The target is a glycosyl transferase from Eubacteriales, possibly a single domain of it: MQIKLFHKSQKELANAINTVIDQYYNDEIDEVVLKRLIFSLVKNNESKVFKDKNFTTIIKQRCGKRRLELLEKIIINEDRRCDQ

The starting antibody Fv, numbered sequentially along each chain: VH: QVQLVQSGAEVKKPGASVKVSCKASGYTFDDHSLSWVRQAPGQGIEWMGWINVIVGVTNYAQKVQGRVTMTTDRSTSTAYMDLRSLRSDDTAVYYCAREVVIRSGGGSNSYYMDVWGQGTTVTVSS VL: DVVMTQSPLSLPVTLGQPASISCRSSQSLVDSDGNTMLNWFQQRPGQSPRRLIYKVSNRFSGVPDRFSGSGSGTDFTLKISRVEAEDVGFYYCMQNTKSPDTFGGGTKVEIK

Structure prediction before any mutation:
């Protein structure tokens, strides 16, 4: 339940995000806990997660493709084709 | 059917604040982020900021950083833009705009504005 | 910030004739993935802006095929192949490749 809310660097934040996602993939936490922890990390570290509307380069590089896809589904909800 | 309906026109004095609402209908509010832009009389369109509805993450244009707060109320499908310390050059029509995103899976998402509110005229005069 | 310059500022056209609007950016609009996030909006008199074109040349659903976009890098064009009465109003280009999002100053299309 407890996590470090604020991280000094994008690297430390990426490691925290990755740890939470890996716990989910290892069935150590469920989707409800996953979402709560990810929302808390992102909200408390917004400028380290986002540059404008997209993830920072460090988050993209350190999370990797699979974790990044899950992160996107959690916090960037809609994957719509442009014509909707 | 998709609509963004904004609050009515406001007349304010310098130094006051204004809060513009933007009520969404015809889609699932959580599915789309929102941008706020403004258009001063006889001038082009200026982007003010963006809010992710799900998490509440915001990014503000540097020109208004420190004076603007963007929020949402998911229970009423309504977004808000609060602009403080108003000046005469804040006189404009303010728009909310729904964004469509195409996720890349690699974190480089494409955003564009597809539906705009009807606009809210804010007049700041002494 | 990326400066978006449109020309002409005013474009009187004859019904049924073509119209062409230029948009130039102060920096390349190609992102690291090779996408060019250059968009076009239409604002009819007394109305809010509405979507026309995204990513240089892609029409949104419901946009007539007489509207087309082209260009690359820093130079972009919106064309209307045969202008109709409902096409009067302002046209804006907008880039969202680089932060912050920036718009052109607009081009007024009117029937002469």
């Amino acid at each position: 339940m407890q996590i470090k809310l604020f991280h000094k660097s994008q690297k430390e934040l990426a490691n925290a995000i990755n740890t939470v996602i890996d716990q989910y993939y290892n069935d150590e936490i469920d989707e409800v806990v996953l979402k709560r922890l990810i929302f808390s990390l992102v909200k408390n570290n917004e400028s380290k997660v986002f540059k404008d509307k997209n993830f920072t380069t460090i988050i993209k590089q350190r999370c990797g493709k699979r974790r990044l896809e899950l992160l996107e589904k959690i916090i960037i909800n809609e994957d719509r084709r442009c014509d909707q | 059917q998709v609509q963004l309906v904004q609050s009515g026109a406001e007349v304010k004095k310098p130094g006051a604040s204004v809060k513009v609402s933007c009520k969404a209908s015809g889609y699932t509010f959580d599915d789309h982020s929102l941008s706020w832009v403004r258009q001063a009389p006889g001038q082009g369109i200026e982007w003010m900021g963006w809010i992710n509805v799900i998490v509440g993450v915001t990014n503000y244009a540097q020109k208004v950083q420190g004076r603007v707060t963007m929020t949402t109320d998911r229970s009423t499908s309504t977004a808000y833009m609060d602009l403080r310390s108003l000046r005469s050059d804040d006189t404009a029509v303010y728009y909310c705009a729904r964004e469509v995103v195409i996720r890349s899976g690699g974190g480089s998402n494409s955003y564009y504005m597809d539906v705009w509110g009807q606009g809210t005229t804010v007049t700041v005069s002494s | 910030d990326v400066v978006m310059t449109q020309s002409p500022l005013s474009l009187p056209v004859t019904l049924g004739q073509p119209a062409s609007i230029s948009c130039r950016s102060s920096q390349s609009l190609v992102d690291s993935d090779g996408n060019t996030m250059l968009n076009w909006f239409q604002q009819r008199p007394g109305q809010s802006p509405r979507r026309l074109i995204y990513k240089v040349s892609n029409r949104f659903s419901g946009v007539p095929d007489r509207f087309s976009g082209s260009g690359s890098g820093t130079d972009f064009t919106l064309k209307i192949s045969r202008v109709e009465a409902e096409d009067v109003g302002f046209y804006y280009c907008m880039q969202n490749t680089k932060s912050p999002d920036t718009f052109g100053g607009g081009t007024k299309v009117e029937i002469k």

Nothing here was tested in the lab: all structures and all effects on binding are a model's predictions.

Q: What is the likely effect of heavy-chain Val55His, Glu99Ile and Asn109Ser on the starting design?

A: Likely a large loss in binding, so the starting design stays. Val55 in CDR-H2 sat against the target's hydrophobic Phe39, Val42 and Ile75. In CDR-H3, Glu99 formed a salt bridge with target Lys53, and the Asn109 backbone hydrogen-bonded to target Asn54. The variant cannot be placed reliably. A polar ring on a greasy patch and a lost charge pair are both plausible causes.

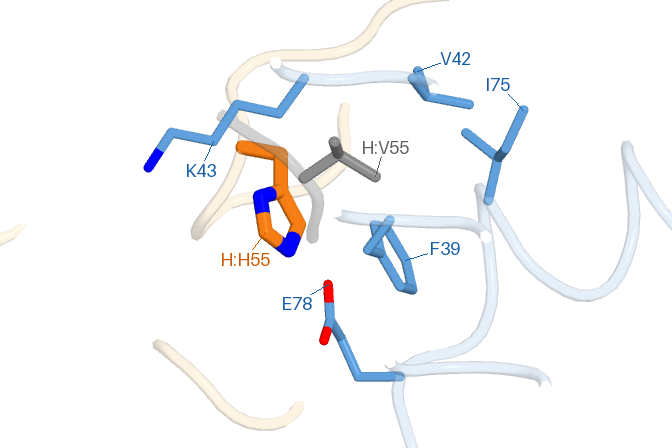
Heavy-chain Val55His near target Phe39, Val42 and Ile75, with the old side chain gray, the new one orange and target residues blue. The close-ups each come from a single predicted structure, whose polar contacts are dashed; only those that persist from model to model count as bonds in the text.

Q: Are heavy-chain Tyr112Trp and light-chain Asp101Gln predicted to improve or worsen binding?

A: Neither; the pair looks neutral and is not kept. Trp112 loses the tyrosine's contact with target Cys82, and uncharged Gln101 only grazes target Lys53, formerly a salt-bridge partner. Either those contacts matter little, or a new hydrogen bond from the heavy-chain Asp30 backbone to target Asn77 offsets them.

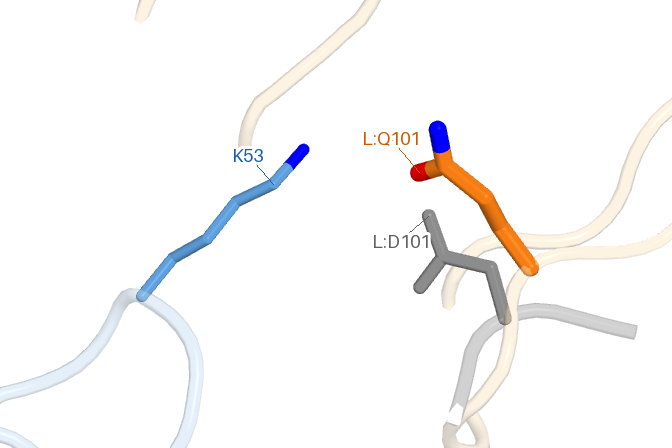
Light-chain Asp101Gln beside target Lys53.

Q: Relative to the best design so far, would heavy-chain Asp31Ser, Ile54Leu and Asn59Arg be expected to raise or lower binding?

A: Raise it, most likely, and all three carry forward. In CDR-H2, Leu54 keeps target Phe39 and trades polar Asn77 for Ile75, a better chemical match. Arg59 lies against target Asp52 as the asparagine did, now with a complementary charge. Ser31 in CDR-H1 remains marginal. The gain comes despite lost contacts with target Cys82 and Asp83, and no single substitution can claim it.

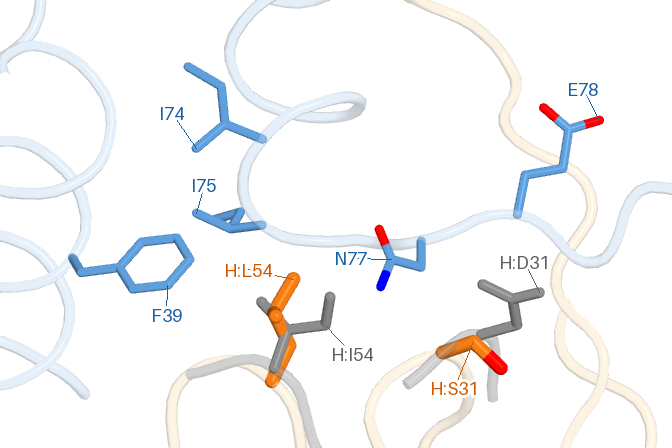
Heavy-chain Ile54Leu and Asp31Ser near target Phe39, Ile75, Asn77 and Glu78.

Q: How is a variant with light-chain Tyr54Trp and Phe60Tyr predicted to bind compared with the best design so far?

A: More tightly in the model, and both substitutions are kept. Neither old residue had a steady hold on the target. Now framework Trp54 rests on target Cys82 and Asp83, and CDR-L2 Tyr60 also meets Cys82, so the larger aromatics seem better able to reach the target's tail. Elsewhere, heavy-chain Arg59 gains contact with target Ser47 and Phe50, and the heavy-chain Thr58 backbone bonds to target Glu46.

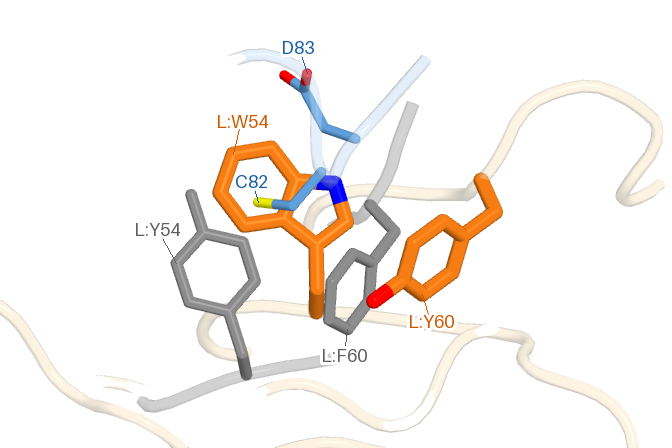
Light-chain Tyr54Trp and Phe60Tyr beside target Cys82 and Asp83.

Q: Before I order heavy-chain Arg59Asn with Ser108Gly, does the pair hurt predicted binding?

A: Yes, predicted binding suffers badly, and the pair is dropped. Arg59 spanned target Ser47, Phe50 and Asp52 and hydrogen-bonded to the Phe50 backbone, while Ser108 in CDR-H3 bonded to target Lys60. Asparagine is shorter and glycine has no hydroxyl. No dependable pose emerges, although the starting design had one with Asn59, so that reversal is probably not the whole explanation.

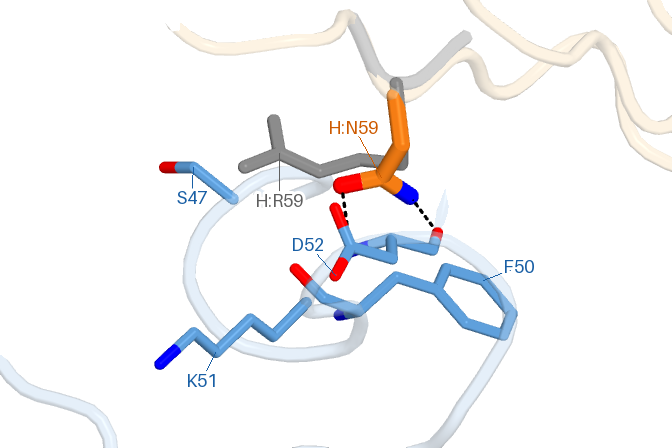
Heavy-chain Arg59Asn near target Ser47, Phe50, Lys51 and Asp52.

Q: What is the likely effect of heavy-chain Val55Ala and Val57Pro?

A: Likely a loss in binding, so neither is kept. Ala55 still meets target Phe39 and Ile75 but no longer reaches Val42. Pro57 picks up target Val42 while retaining Glu46 and Phe50. Alanine may underfill the hydrophobic patch, or proline may strain CDR-H2.

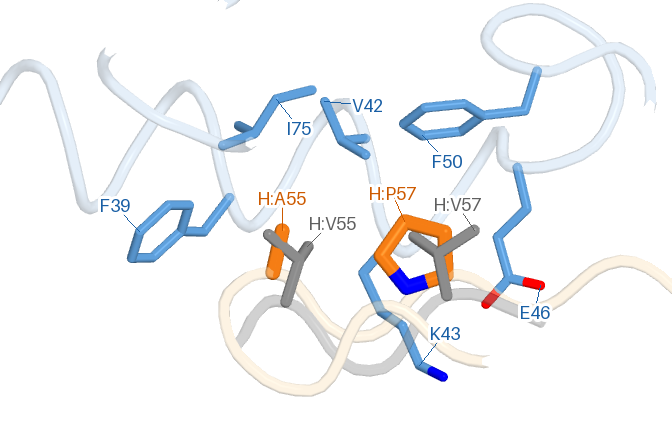
Heavy-chain Val55Ala and Val57Pro among target Phe39, Val42, Glu46, Phe50 and Ile75.

Q: Would heavy-chain Arg59Lys, Gly107Leu and Ser108Tyr improve or worsen modelled binding?

A: Worsen it greatly; the variant has no trustworthy pose and is set aside. The Gly107 backbone had bonded to target Phe55 and Glu72, and Ser108 to target Lys60. Bulky side chains could prevent that close approach by CDR-H3. Lys59 keeps the positive charge but lacks the flat guanidinium group of the arginine that lay along target Ser47, Phe50 and Asp52.

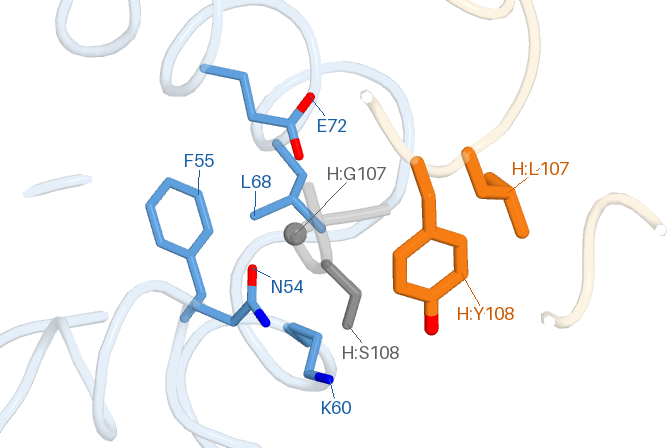
Heavy-chain Gly107Leu and Ser108Tyr, laid onto the earlier pose, near target Phe55, Lys60 and Glu72.

Q: Would heavy-chain Asp30Thr and light-chain Tyr60Asp be expected to raise or lower binding?

A: Lower it sharply, most likely, and both are discarded. Thr30 loses the backbone bond to target Asn77, and Asp60 loses the ring's contact with target Cys82. A small, negative side chain plausibly suits this acidic tail poorly. Heavy-chain Arg103 also gives up its salt bridge with target Glu78.

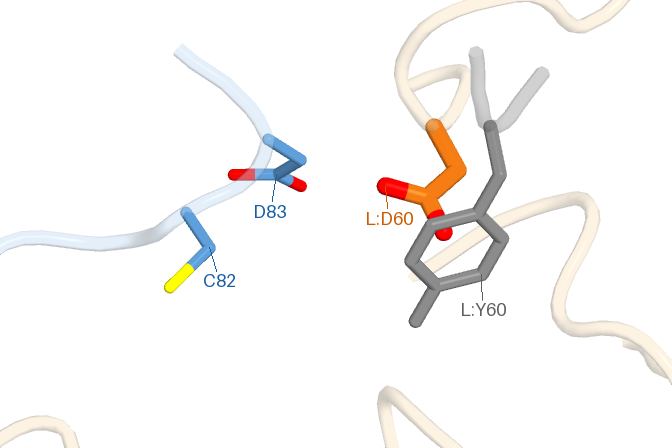
Light-chain Tyr60Asp near target Cys82 and Asp83.

Q: How should a variant with heavy-chain Gly107Ser and light-chain Trp54Tyr bind compared with the best design so far?

A: Much more weakly, by prediction, so it goes no further. Ser107 merely brushes target Lys60 and Glu72, without glycine's backbone bonds to Phe55 and Glu72. This suggests the loop has little tolerance for even a small side chain here. Tyr54 keeps target Cys82 but loses Asp83, which may add to the cost.

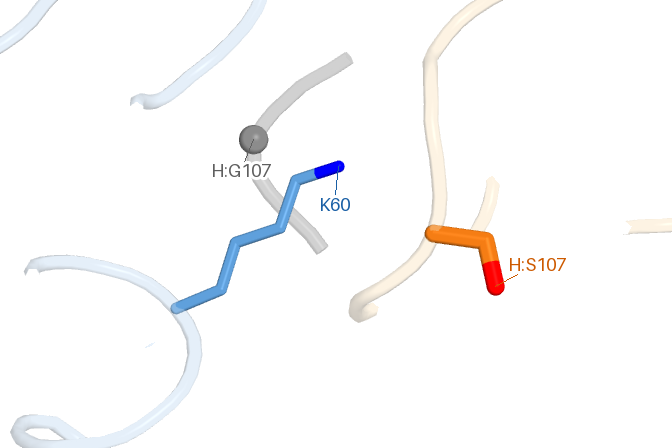
Heavy-chain Gly107Ser near target Lys60, with the old binder laid onto the new pose.

Q: If I order heavy-chain Asp30Asn with Arg59Leu, should I expect binding to suffer?

A: Yes, a large loss is predicted, and neither is adopted. Asn30 stays near target Asn77 but without the backbone bond. Leu59 only skims target Asp52 and Lys53, lacking the reach and hydrogen-bond donors that arginine brought to Ser47 and Phe50. Neighboring heavy-chain Trp47, Trp50 and Thr58 lose contacts too, suggesting that this whole edge loosens.

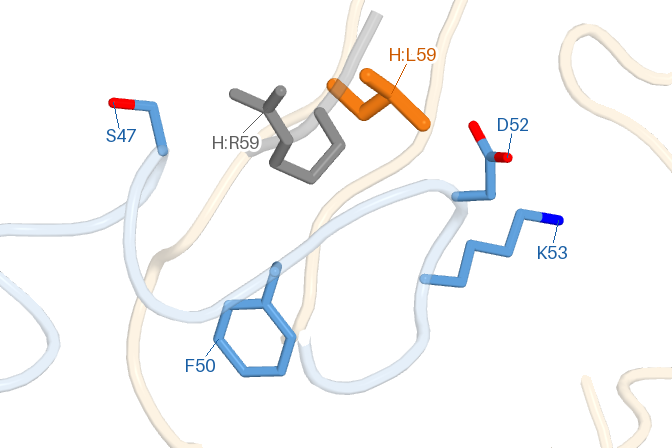
Heavy-chain Arg59Leu near target Ser47, Phe50, Asp52 and Lys53.

Q: What is the likely effect of heavy-chain Leu54Phe, Val55Phe and Gly105Leu?

A: Likely a severe loss in binding, with no credible pose, so none is retained. Leu54 and Val55 together covered target Phe39, Val42 and Ile75. Phenylalanine is suitably hydrophobic, but two rings may overcrowd the patch. Leu105 could also disturb the CDR-H3 turn, where the glycine backbone bonded to target Glu72.

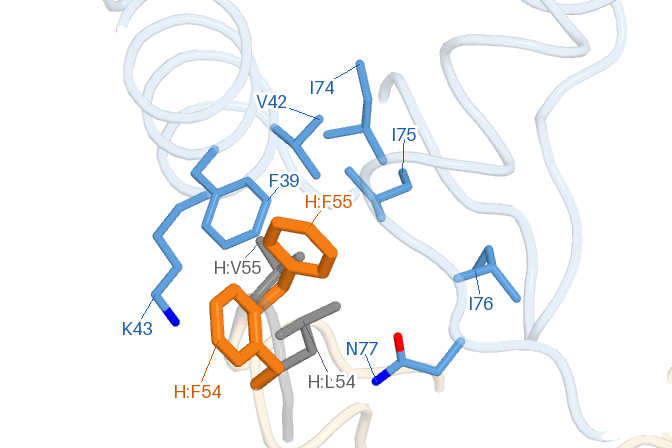
Heavy-chain Leu54Phe and Val55Phe, laid onto the earlier pose, near target Phe39, Val42 and Ile75.

Q: Are heavy-chain Ser35Lys and Val100Leu predicted to improve or worsen binding?

A: Worsen it considerably, and the pair is left behind. Ser35 in CDR-H1 lay just within reach of target Lys53, and Val100 in CDR-H3 sat against target Asp79. A long, positive side chain beside Lys53 could crowd and repel it, and leucine may fit less well than valine. Without a reliable pose, both ideas remain guesses.

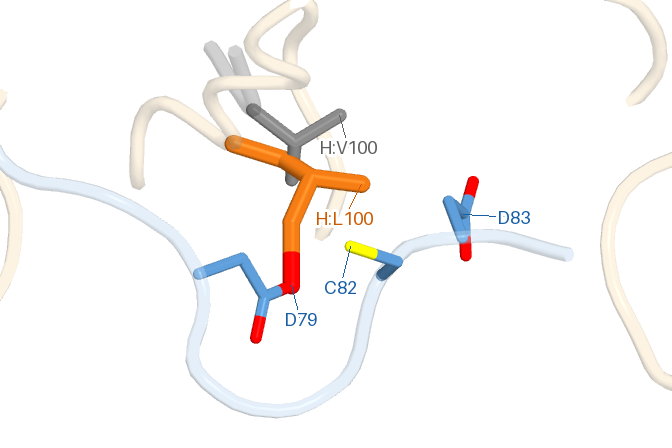
Heavy-chain Val100Leu near target Asp79, Cys82 and Asp83.

Q: Would heavy-chain Val55Ala and light-chain Pro100Gln be expected to raise or lower binding?

A: Lower it, most likely, so the best design so far stands. Ala55 retains only target Phe39, losing Val42 and Ile75. Light-chain position 100 in CDR-L3 hardly meets target Asp52 with either residue. Both Ala55 variants fall behind, which points to an underfilled patch, though alanine is never tried alone.

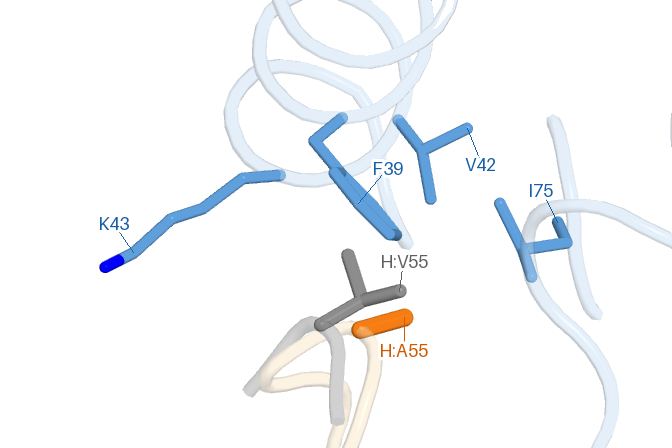
Heavy-chain Val55Ala beside target Phe39, Val42, Lys43 and Ile75.

Q: How is a variant with heavy-chain Ser108Arg and Tyr111Ile expected to bind compared with the best design so far?

A: Far more weakly in the model, which finds no convincing pose, so it is dropped. Arg108 puts a positive charge where serine bonded to target Lys60, inviting repulsion. Ile111 removes the CDR-H3 ring that lay against target Lys53 and the hydroxyl available to bond with its backbone. Either change could be responsible.

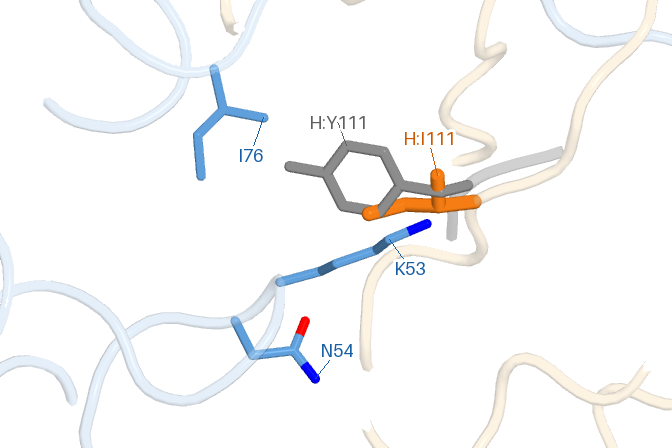
Heavy-chain Tyr111Ile near target Lys53, Asn54 and Ile76.

Q: Before heavy-chain Ser31Gly, Gly56Trp and Gly105Met go on the order sheet, do they hurt predicted binding?

A: Yes, heavily; the variant cannot be positioned with confidence and is not kept. Ser31 had only slight contact with target Asn77, but the backbones of Gly56 and Gly105 bonded to target Lys43 and Glu72, respectively. Large side chains may obstruct the tight turns that bring those backbones up to the target's helices.

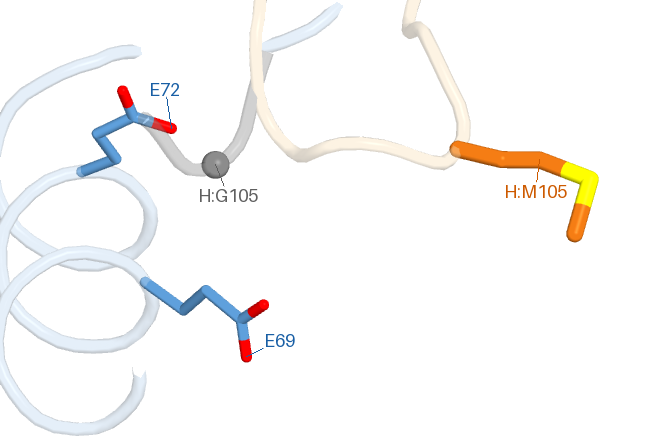
Heavy-chain Gly105Met, laid onto the earlier pose, near target Glu69 and Glu72.

Q: What is the likely effect of heavy-chain Leu54Gly and Gly107Arg?

A: Likely a large loss in binding, with the pose unresolved, so both are discarded. Gly54 has no side chain to cover target Phe39 and Ile75. Arg107 might seem a partner for target Glu72, but glycine bonded to Glu72 and Phe55 through its backbone, and positive Lys60 is nearby. Every variant replacing Gly107 fares poorly, consistent with a need for glycine, although each carries other substitutions.

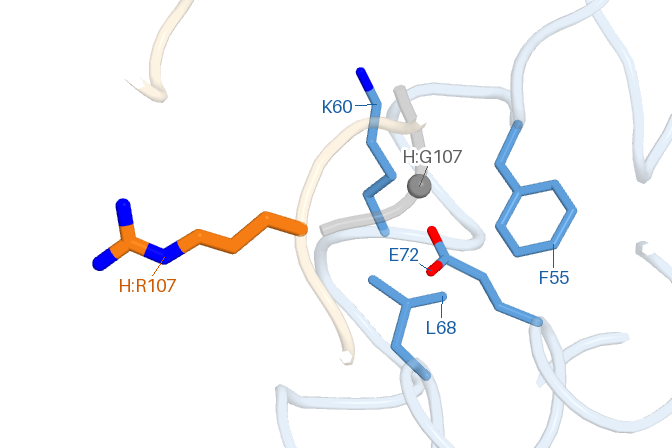
Heavy-chain Gly107Arg, laid onto the earlier pose, among target Phe55, Lys60, Leu68 and Glu72.

Q: Would heavy-chain Thr58Ile and light-chain Met37Leu improve or worsen modelled binding?

A: Improve it, and both are kept. Ile58 in CDR-H2 preserves threonine's backbone bond to target Glu46, and light-chain position 37 in CDR-L1 has no steady target contact before or after, so their own contacts do not explain the gain. The effect may be indirect: heavy-chain Ile102 gains contact with target Cys82 and the Arg103 backbone bonds to target Glu78, while light-chain Ser99 loses its bond to target Asp52.

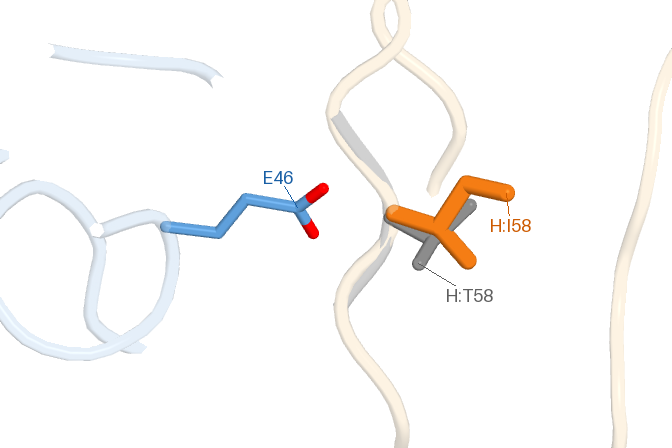
Heavy-chain Thr58Ile beside target Glu46.

This last variant is the best overall and is predicted to bind far better than the start. It carries heavy-chain Asp31Ser, Ile54Leu, Thr58Ile and Asn59Arg, and light-chain Met37Leu, Tyr54Trp and Phe60Tyr.

Its sequence is: VH: QVQLVQSGAEVKKPGASVKVSCKASGYTFDSHSLSWVRQAPGQGIEWMGWINVLVGVIRYAQKVQGRVTMTTDRSTSTAYMDLRSLRSDDTAVYYCAREVVIRSGGGSNSYYMDVWGQGTTVTVSS VL: DVVMTQSPLSLPVTLGQPASISCRSSQSLVDSDGNTLLNWFQQRPGQSPRRLIWKVSNRYSGVPDRFSGSGSGTDFTLKISRVEAEDVGFYYCMQNTKSPDTFGGGTKVEIK

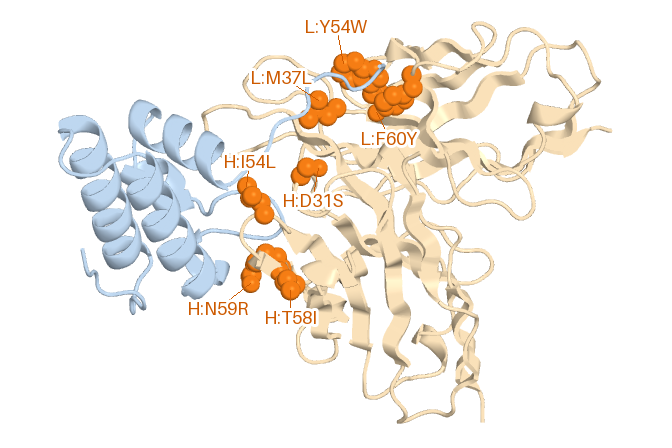
The final complex, with the target pale blue, the binder pale orange and the side chains that differ from the start as orange spheres.

The predictions favor medium-sized aliphatic residues at heavy-chain 54 and 55, covering target Phe39, Val42 and Ile75, and arginine at heavy-chain 59, reaching target Ser47, Phe50 and Asp52. Target Lys53 is best met by aromatic and acidic residues, here heavy-chain Trp47, Trp50, Tyr111 and Glu99, with light-chain Asp101 apparently less essential. Heavy-chain Arg103 pairs with target Glu78, and large aromatics at light-chain 54 and 60 suit target Cys82.

The predictions also favor keeping glycine at heavy-chain 56, 105 and 107, whose backbones bond to target Lys43, Glu72 and Phe55, and serine at heavy-chain 108 for target Lys60. Since the substitutions came in groups, the warnings are inferences: avoid bulk in those turns, shrinking or overfilling the hydrophobic pair, positive charge next to target Lys53 or Lys60, and an acid facing the target's tail at Cys82 and Asp83.